The site on this target, a SnoaL-like domain-containing protein from Bacillota, poses a problem of mixed chemistry. Its helices, loop and strand place small and branched nonpolar side chains among amides, hydroxyls and charges. A binder has to cover the nonpolar surface without stranding polar groups that would otherwise bond to water.

Target sequence: MNATHKQIVEAYFTGWISQNKQQILDTLREDVYIEECYGPCYSGKKQITTWLDNWFKRGEVLSWNITEEWFDQKKDTYMCKWQFECLYKEEKGRFDGMSIIIFANNQIKTIEEFQTTAKHEYPY

Starting binder, a 94-residue minibinder: SAIEEFREFMRQILELAKNAKTEEDKKKANELVAQMFSFGFRQFQQNPNNKELFREFAKLVEELLEEVRKYFPDDKMVRVLEGFLRFLRSIVAD

A model of the two together, with the target as the first chain:
């Protein structure tokens, strides 16, 4: 199996960084479902397009770096941990997270995002 | 050819970068970088196994990145080109 899944996910993230809506949409199936770590959900490319239009009016993704990855071939599922940085409504956002990304026919069918704080400290 | 189209993107991006006076000029250059990325991705979708092509694209993006850093070292364009280079290198990795 070639590394197509990772390459498609990197194209998706880079599309956000470059504000390239068409590149983002090209990685997605028509029947895509995306669940943001904040709770909002989007079904289909029409809702995704609206989301991208609105998001880019308010913000810019500065970086989105994959730090660890896994692949479940039987479920056609790519999983990755990442670090994320953005400007949104003129405030800097920075957090770590992960995505569970299900593919179908080398296109993203489902993304579920989870976030955690960027700052991890021993309390003791 | 795909190489010739890629080089034309690079030529236009560099011309805009060298002559940039306003934020709108920088925005136009960034839009061309995004179009160049989309062109490269479409080539990948059509022929994912054409590693020779993507090796050449990677060389060209490295050259463009080196030149862009001279003019706009802190611009978003650098981050986007670095991401593009990572994408291309992942395609041709052994």
């Amino acid at each position: 199996m070639n590394a197509t899944h990772k390459q498609i996910v990197e194209a998706y993230f880079t599309g956000w960084i470059s504000q390239n809506k068409q590149q983002i949409l090209d990685t997605l199936r028509e029947d895509v479902y995306i669940e943001e770590c904040y709770g909002p959900c989007y079904s289909g490319k029409k809702q995704i397009t609206t989301w991208l239009d609105n998001w880019f009016k308010r913000g810019e993704v500065l970086s989105w770096n994959i730090t660890e990855e896994w692949f479940d071939q039987k479920k056609d599922t790519y999983m990755c941990k990442w670090q994320f940085e953005c400007l949104y409504k003129e405030e800097k956002g920075r957090f770590d997270g992960m995505s569970i990304i299900i593919f179908a026919n080398n296109q993203i069918k489902t993304i579920e995002e989870f976030q955690t704080t960027a700052k991890h400290e021993y309390p003791y | 050819s795909a190489i010739e189209e890629f080089r034309e993107f690079m030529r236009q991006i560099l011309e805009l970068a060298k002559n940039a006076k306003t934020e709108e000029d920088k925005k136009k250059a960034n839009e061309l970088v995004a179009q160049m990325f989309s062109f490269g991705f479409r080539q990948f979708q059509q022929n994912p196994n054409n590693k020779e092509l993507f090796r050449e694209f990677a060389k060209l993006v490295e050259e463009l990145l080196e030149e862009v850093r001279k003019y706009f070292p802190d611009d978003k364009m650098v981050r986007v080109l670095e991401g593009f280079l990572r994408f291309l290198r992942s395609i041709v990795a052994d």

Every structure and effect described here is computed, not measured.

The binder approaches with two helices. On helix 2, Phe37, Phe41 and Phe44 lie along the target from Thr4 to Thr27, while Ala34 and Ser38 hydrogen-bond to the target's Asn20. On helix 4, Arg79 pairs with the target's Glu60, Val80 rests on its Ile17 and Ser18, and Phe87, Ser90 and Ile91 surround its Gln7. Each mutant is made from the running best, initially this design, and compared with it.

## Mutant 1

Mutant F37H+F84W; predicted target binding diminished. Phe37 covers the target's Ala11, Thr14 and Gln23, whereas Phe84 has no steady partner there. The mutant cannot be placed reliably on the target. Histidine may be too polar a cover for that patch, or tryptophan may crowd the binder itself; the two effects cannot be separated.

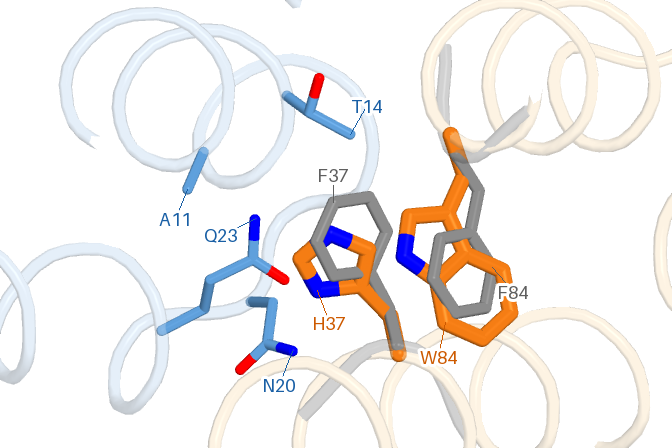
F37H+F84W laid onto the earlier design's pose near Ala11, Thr14 and Gln23, with old side chains gray, new ones orange and target residues blue. Only one of the repeated predictions is pictured each time, with dashes for its possible hydrogen bonds; the text goes by what most predictions agree on, which may be fewer bonds.

## Mutant 2

I'd call F37Q+F41L+R79K a predicted loser for binding the target. It removes two rings that share the target's Ala11, with Phe41 also reaching Asp26 and Thr27. Lysine keeps the charge of Arg79, which bonds to the target's Glu60 and Leu62 backbone, but offers fewer hydrogen-bond donors. No dependable complex emerges, and any of the three could be responsible.

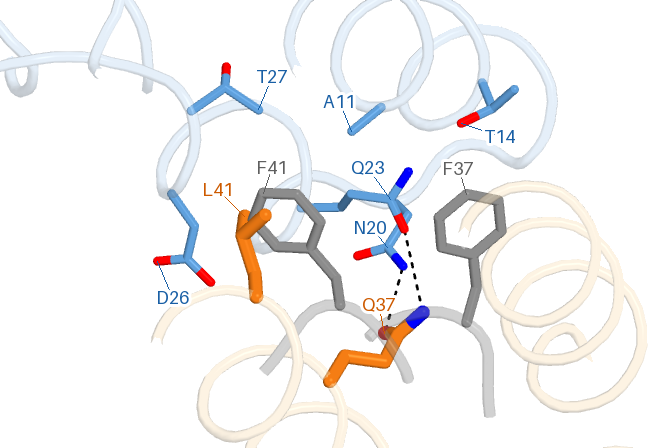
F41L and F37Q beside the target's Ala11, Thr14, Gln23, Asp26 and Thr27.

## Mutant 3

The G83F+F87E+I91M variant is predicted to be a weaker binder than the running best. Gly83 only grazes the target's Thr14, while Phe87 and Ile91 lean on its Gln7. The new binding geometry is uncertain. Glutamate at 87 could be repelled by the target's nearby Glu10, so this says little about a ring at 83.

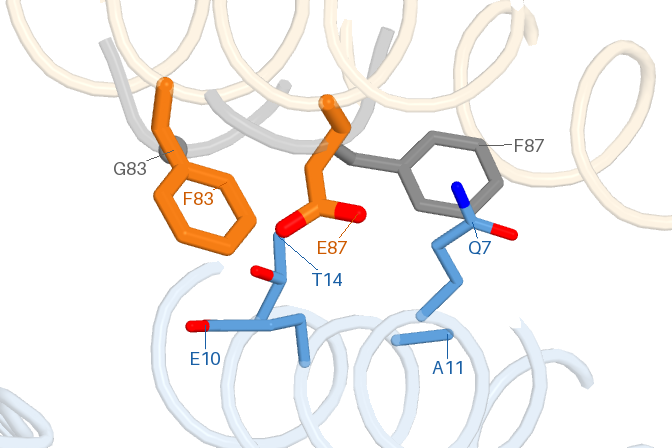
F87E and G83F with the target's Gln7, Glu10, Ala11 and Thr14.

## Mutant 4

Mutant F41Y; predicted target binding enhanced. Tyrosine keeps the contacts with the target's Ala11, Asp26 and Thr27 and adds Gln23. Elsewhere, the binder's Lys76 gains a hydrogen bond to the target's Gln19, and Phe87 reaches Ala11. A ring with a polar tip plausibly suits this border between nonpolar and polar surface, although no hydrogen bond from the hydroxyl appears. F41Y is carried forward.

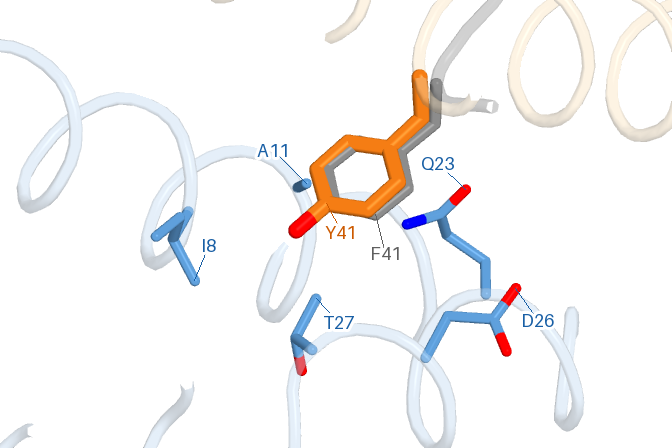
F41Y among the target's Ile8, Ala11, Gln23, Asp26 and Thr27.

## Mutant 5

I'd call F84L+I91K a heavy loser for predicted binding. Phe84 only brushes the target's Thr14, and Ile91 sits against its Gln7. With both replaced, there is no trustworthy pose to inspect. Lysine trades a compact nonpolar surface for a flexible charge, and leucine may weaken the binder's own packing, but neither explanation is tested alone.

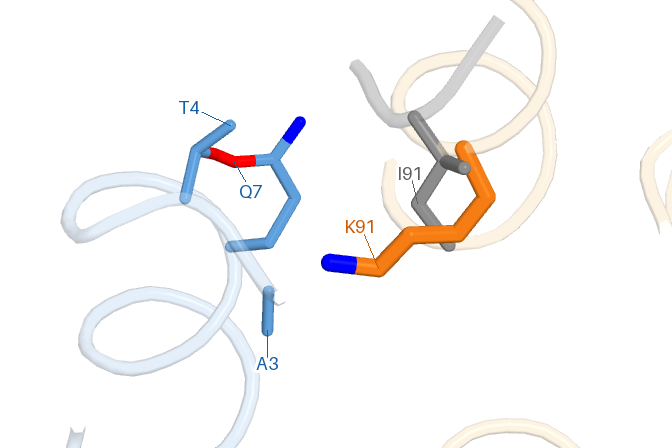
I91K near the target's Ala3, Thr4 and Gln7.

## Mutant 6

The Y41V+F87L+S90N variant is expected to be a much weaker binder than the running best. Both rings touch the target's Ala11, and Ser90 meets its Gln7 through packing and a backbone hydrogen bond. The mutant finds no convincing placement. Valine is probably too short to span the surface under Tyr41, though the other substitutions may contribute.

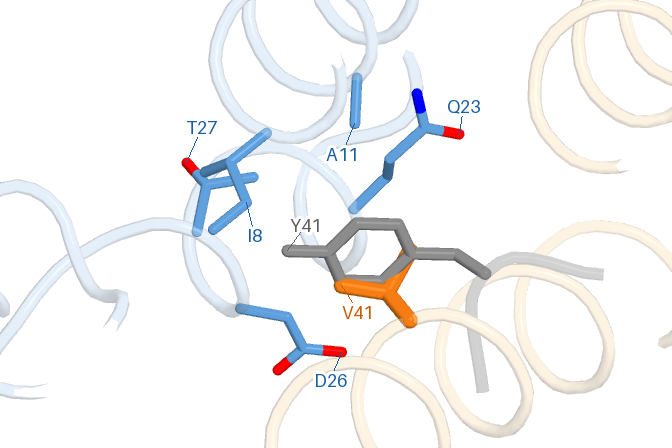
Y41V with the target's Ile8, Ala11, Gln23, Asp26 and Thr27.

## Mutant 7

Mutant K76N+R86S; predicted target binding sharply diminished. Lys76 hydrogen-bonds to the target's Gln19, and Arg86 forms a salt bridge with its Glu10. Both long cations become short neutral residues, and the pose is no longer reliable. Lost reach and lost positive charge, facing a surface with several carboxylates, are both reasonable suspects.

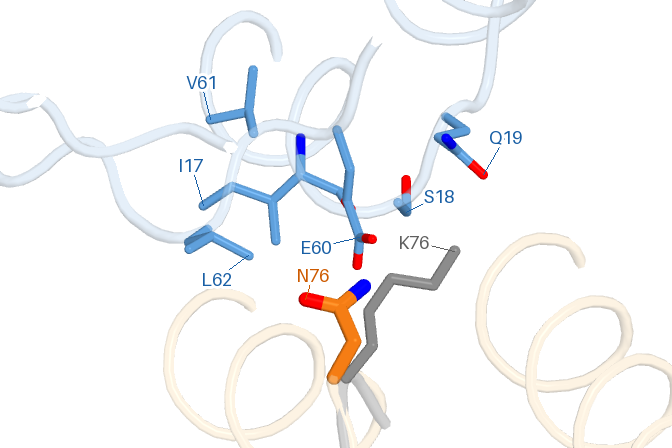
K76N laid onto the earlier design's pose near the target's Ile17, Gln19, Glu60 and Leu62.

## Mutant 8

I'd call F44M a loser for modelled binding. Phe44 lies across the target's Thr4 and Gln7, whereas methionine merely skims Gln7. The binder's Ser90 also stops packing against that glutamine. This single substitution suggests that hydrophobicity is not enough here, and that a broad, rigid ring covers the two side chains better than a flexible chain does.

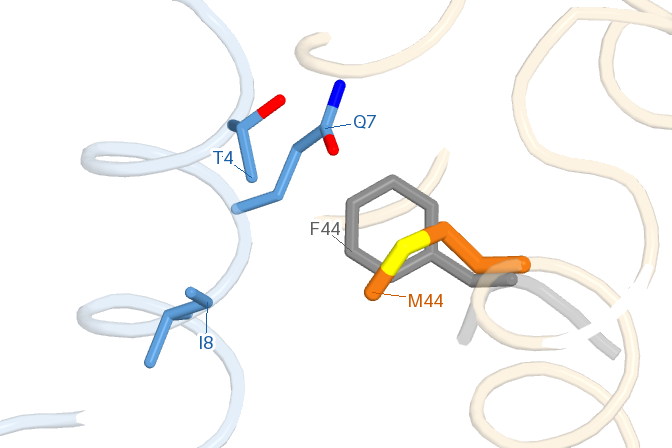
F44M beside the target's Thr4, Gln7 and Ile8.

## Mutant 9

The S38F+K76R+R79I variant is predicted to bind far more weakly than the running best. Ser38 bonds to the target's Asn20, Lys76 to Gln19, and Arg79 to Glu60 and the Leu62 backbone. No credible complex results. Phenylalanine and isoleucine side chains cannot replace hydrogen bonds, which may explain the loss without implicating the conservative change at 76.

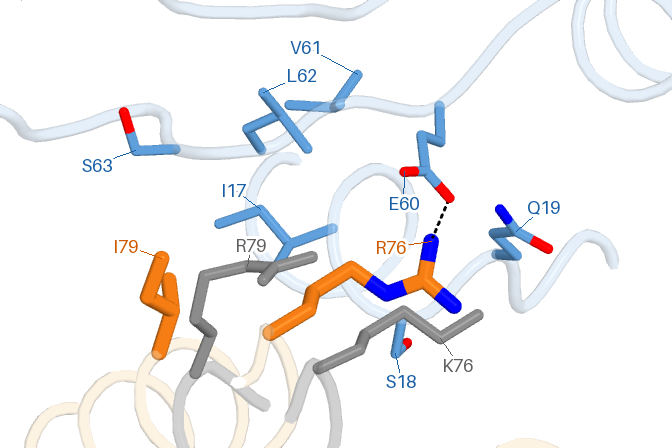
R79I and K76R near the target's Ile17, Gln19, Glu60, Leu62 and Ser63.

## Mutant 10

Mutant K76L; computed target binding diminished. The hydrogen bond to the target's Gln19 disappears, and leucine makes only glancing contact with Ile17 and Gln19. Farther away, the binder's Phe37, Tyr41 and Ser90 lose packing on Ala11, Gln23 and Gln7, respectively. Lysine's length and polar tip seem to help seat the whole binder.

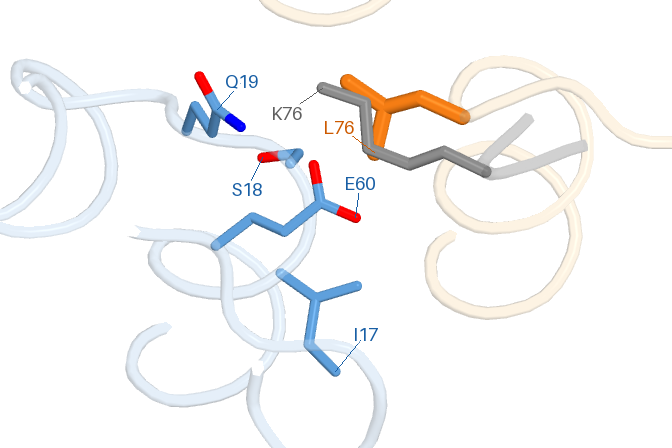
K76L with the target's Ile17, Ser18, Gln19 and Glu60.

## Mutant 11

I'd call F37Y+G83Y a big winner for predicted binding. Tyr37 keeps the same target partners, Ala11, Thr14 and Gln23. Where glycine hardly reached Thr14, Tyr83 lies against the target's Thr14, Ile17 and Asn65 and hydrogen-bonds to Asn65 and the Trp64 backbone.

The binder's Arg86 exchanges its Glu10 salt bridge for a hydrogen bond to Asn65, while Ser38 and Ser90 gain bonds to the target's Gln23 and Glu10. Tyr41 and Arg79 each lose some packing. Tyr83 shows the larger change in contacts, linking the target's helix and strand, but its share of the gain is not isolated. Both tyrosines are carried forward.

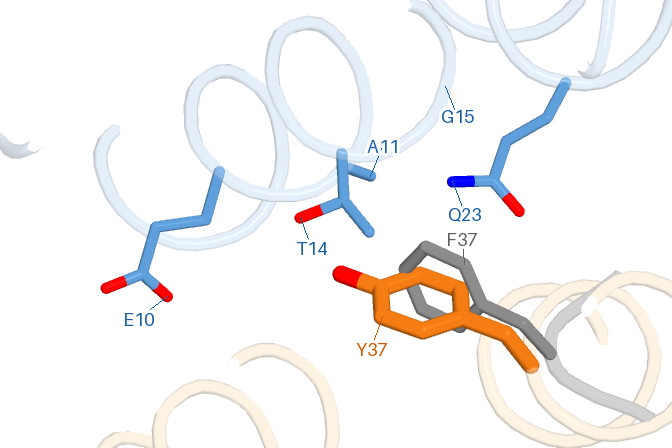
F37Y over the target's Glu10, Ala11, Thr14, Gly15 and Gln23.

## Mutant 12

The Y83S+S90G variant is about the same as the running best in predicted binding. Ser83 gives up the target's Ile17 and strand but packs against and hydrogen-bonds to Thr14. Gly90 loses the bonds to the target's Gln7 and Glu10.

Other contacts shift: the binder's Tyr41 and Gln45 engage the target's Asp26, and Lys76 moves from Gln19 to the Ile17 backbone, while Ser38 and Phe44 each lose a contact. This rearrangement may compensate; either way, the ring at 83 is dispensable in this combination. The running best keeps Tyr83 and Ser90.

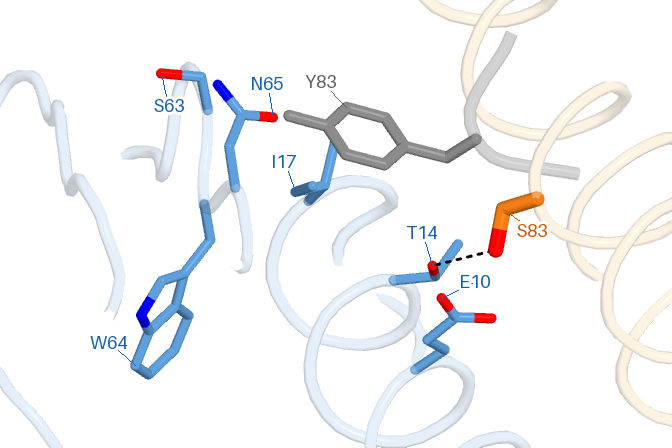
Y83S near the target's Thr14, Ile17, Trp64 and Asn65.

## Mutant 13

Mutant Y41L+Q45E+Y83W; predicted target binding greatly diminished. Tyr41 covers the target's Ala11 and Thr27, Gln45 lies just within reach of Asp26, and Tyr83 bonds to the strand. The mutant's placement is unresolved. Leucine removes a ring, glutamate brings like charge toward Asp26, and tryptophan adds bulk without a hydroxyl; any could matter.

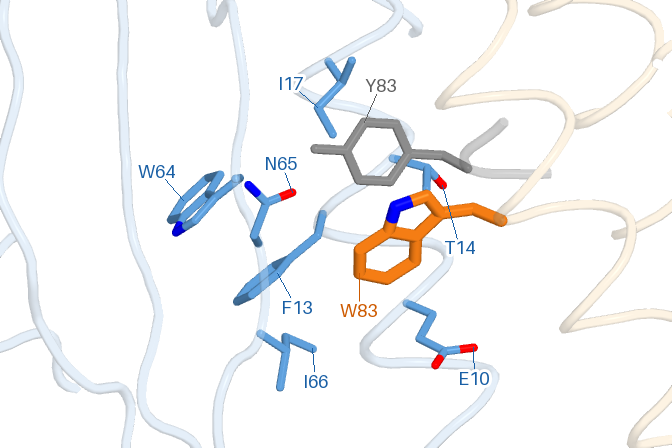
Y83W among the target's Phe13, Thr14, Ile17, Trp64, Asn65 and Ile66.

## Mutant 14

I'd call S1G+F87S+S90D a predicted winner for binding the target. Position 1 has no steady target contact in either form. Ser87 replaces ring packing on the target's Gln7 with a hydrogen bond to Glu10. Asp90 trades hydrogen bonds to Gln7 and Glu10 for a salt bridge with the target's Lys6, despite sitting near the like charge of Glu10.

The binder's Lys76 leaves Gln19 for the target's Ile17 and Glu60, while Arg79 loses its salt bridge and Tyr41 loses Thr27. The new polar pairings probably outweigh these costs. All three substitutions are carried forward.

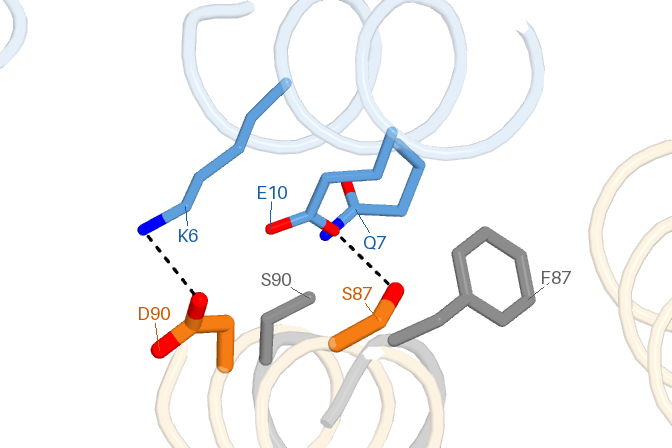
S90D and F87S facing the target's Lys6, Gln7 and Glu10.

## Mutant 15

The S87Y variant is a weaker binder than the running best, by prediction. Tyrosine rests on the target's Gln7 and Glu10 but forfeits serine's hydrogen bond to Glu10. The binder's Ala34 and Tyr37 gain bonds to the target's Asn20 and Thr14, yet Tyr37 loses Ala11 and Lys76 loses Ile17. A small donor appears to suit this spot better than a bulky one.

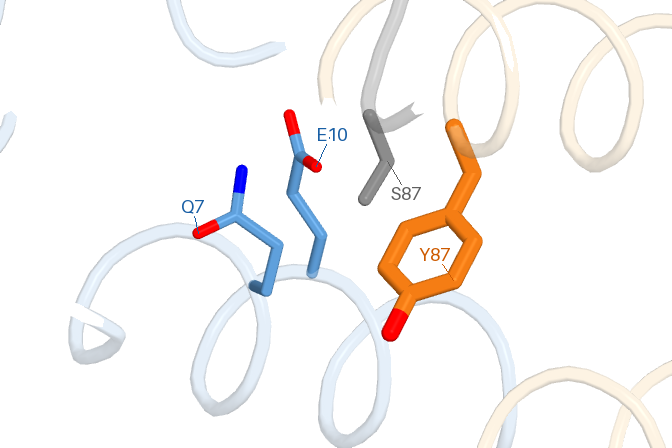
S87Y beside the target's Gln7 and Glu10.

## Mutant 16

Mutant F44D+R79S; modelled target binding strongly diminished. Asp44 leaves the target's Thr4 and scarcely meets Gln7. Ser79 loses arginine's packing on the target's Ser63 and only brushes Ile17 and Asn65. The binder's Tyr83 also loses contact with Phe13, and Ser87 its bond to Glu10. Losing the ring at 44 probably contributes, as with methionine, but both shortened side chains may share the cost.

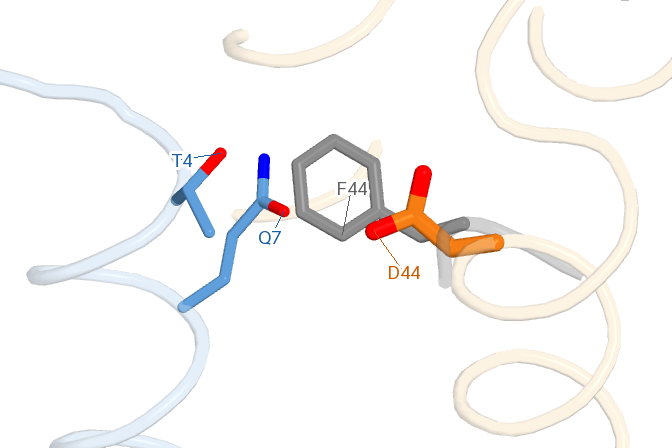
F44D near the target's Thr4 and Gln7.

## Mutant 17

I'd call R79Q+S87D a loser for expected binding. Gln79 keeps the target's Ser63 and adds Ile17 and a hydrogen bond to the Trp64 backbone. Asp87 touches the target's Gln7 and Glu10 but replaces a hydrogen bond with like-charge proximity. The binder's Lys76 swaps packing on Glu60 for a bond to the Val61 backbone, and Tyr83 loses packing on Phe13 and Trp64. Repulsion from Glu10 is a likely cause, though glutamine is not tested alone.

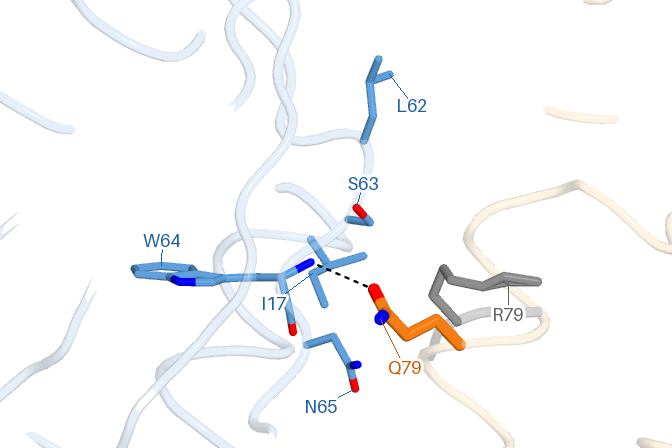
R79Q with the target's Ile17, Leu62, Ser63, Trp64 and Asn65.

## Mutant 18

The M10I+N30Q+Q45M variant is predicted to be a stronger binder than the running best. The binder's positions 10 and 30 have no steady target contact before or after. Gln45 has none either, but Met45 reaches the target's Thr4 and Ile8, extending the nonpolar cover beside Phe44. That is the most visible explanation, though effects on the binder's fold remain possible. All three are carried forward.

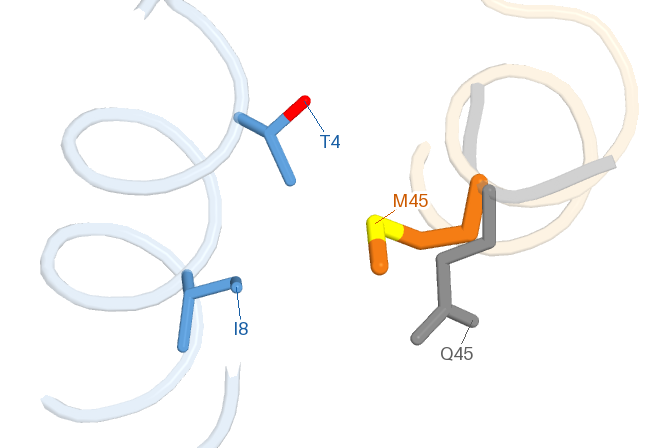
Q45M next to the target's Thr4 and Ile8.

## What the target wants

Mutant 18 is the best design overall, with a confidently modelled interface and far better predicted binding than the start. It carries S1G+M10I+N30Q+F37Y+F41Y+Q45M+G83Y+F87S+S90D.

Final binder: GAIEEFREFIRQILELAKNAKTEEDKKKAQELVAQMYSFGYRQFMQNPNNKELFREFAKLVEELLEEVRKYFPDDKMVRVLEYFLRSLRDIVAD

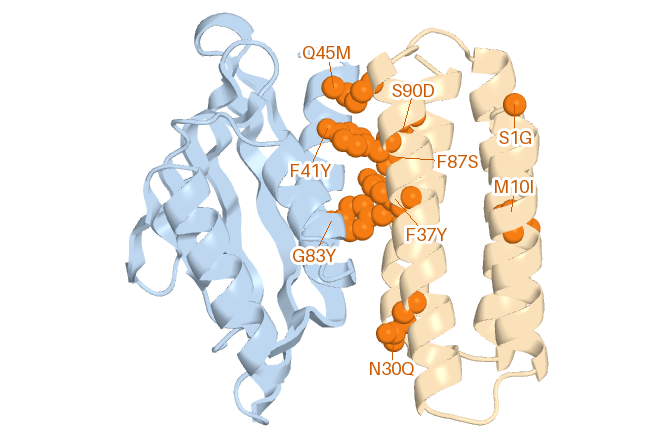
The whole final complex, with the target pale blue, the binder pale orange and side chains that differ from the start as orange spheres.

On the binder's helix 2, the predictions favor a row of rings: Tyr37 over the target's Ala11, Thr14 and Gln23, Tyr41 on Ala11, and Phe44 across Thr4 and Gln7. Nonpolar Met45 extends the row to Ile8. Single substitutions support tyrosine at 41 and phenylalanine at 44, while the choices at 37 and 45 rest on combinations.

On helix 4, they favor mixed chemistry. Long, charged Lys76 bonds to the target's Ile17 backbone and pairs with Glu60, with Arg79 on Ser63 and Val80 on Ile17. Tyr83 covers Thr14 and Ile17 and bonds to the backbone of Trp64 and Ile66, although serine is tolerated there alongside S90G. At the far end, small Ser87 bonds to the target's Glu10, Asp90 pairs with Lys6, and Ile91 rests on Gln7.

The predictions argue most directly against methionine at 44, leucine at 76 and tyrosine in place of Ser87. More tentatively, since the evidence comes from combined substitutions, they favor avoiding aliphatic residues at 41, short side chains at 79, and an acid at 87 facing the target's Glu10.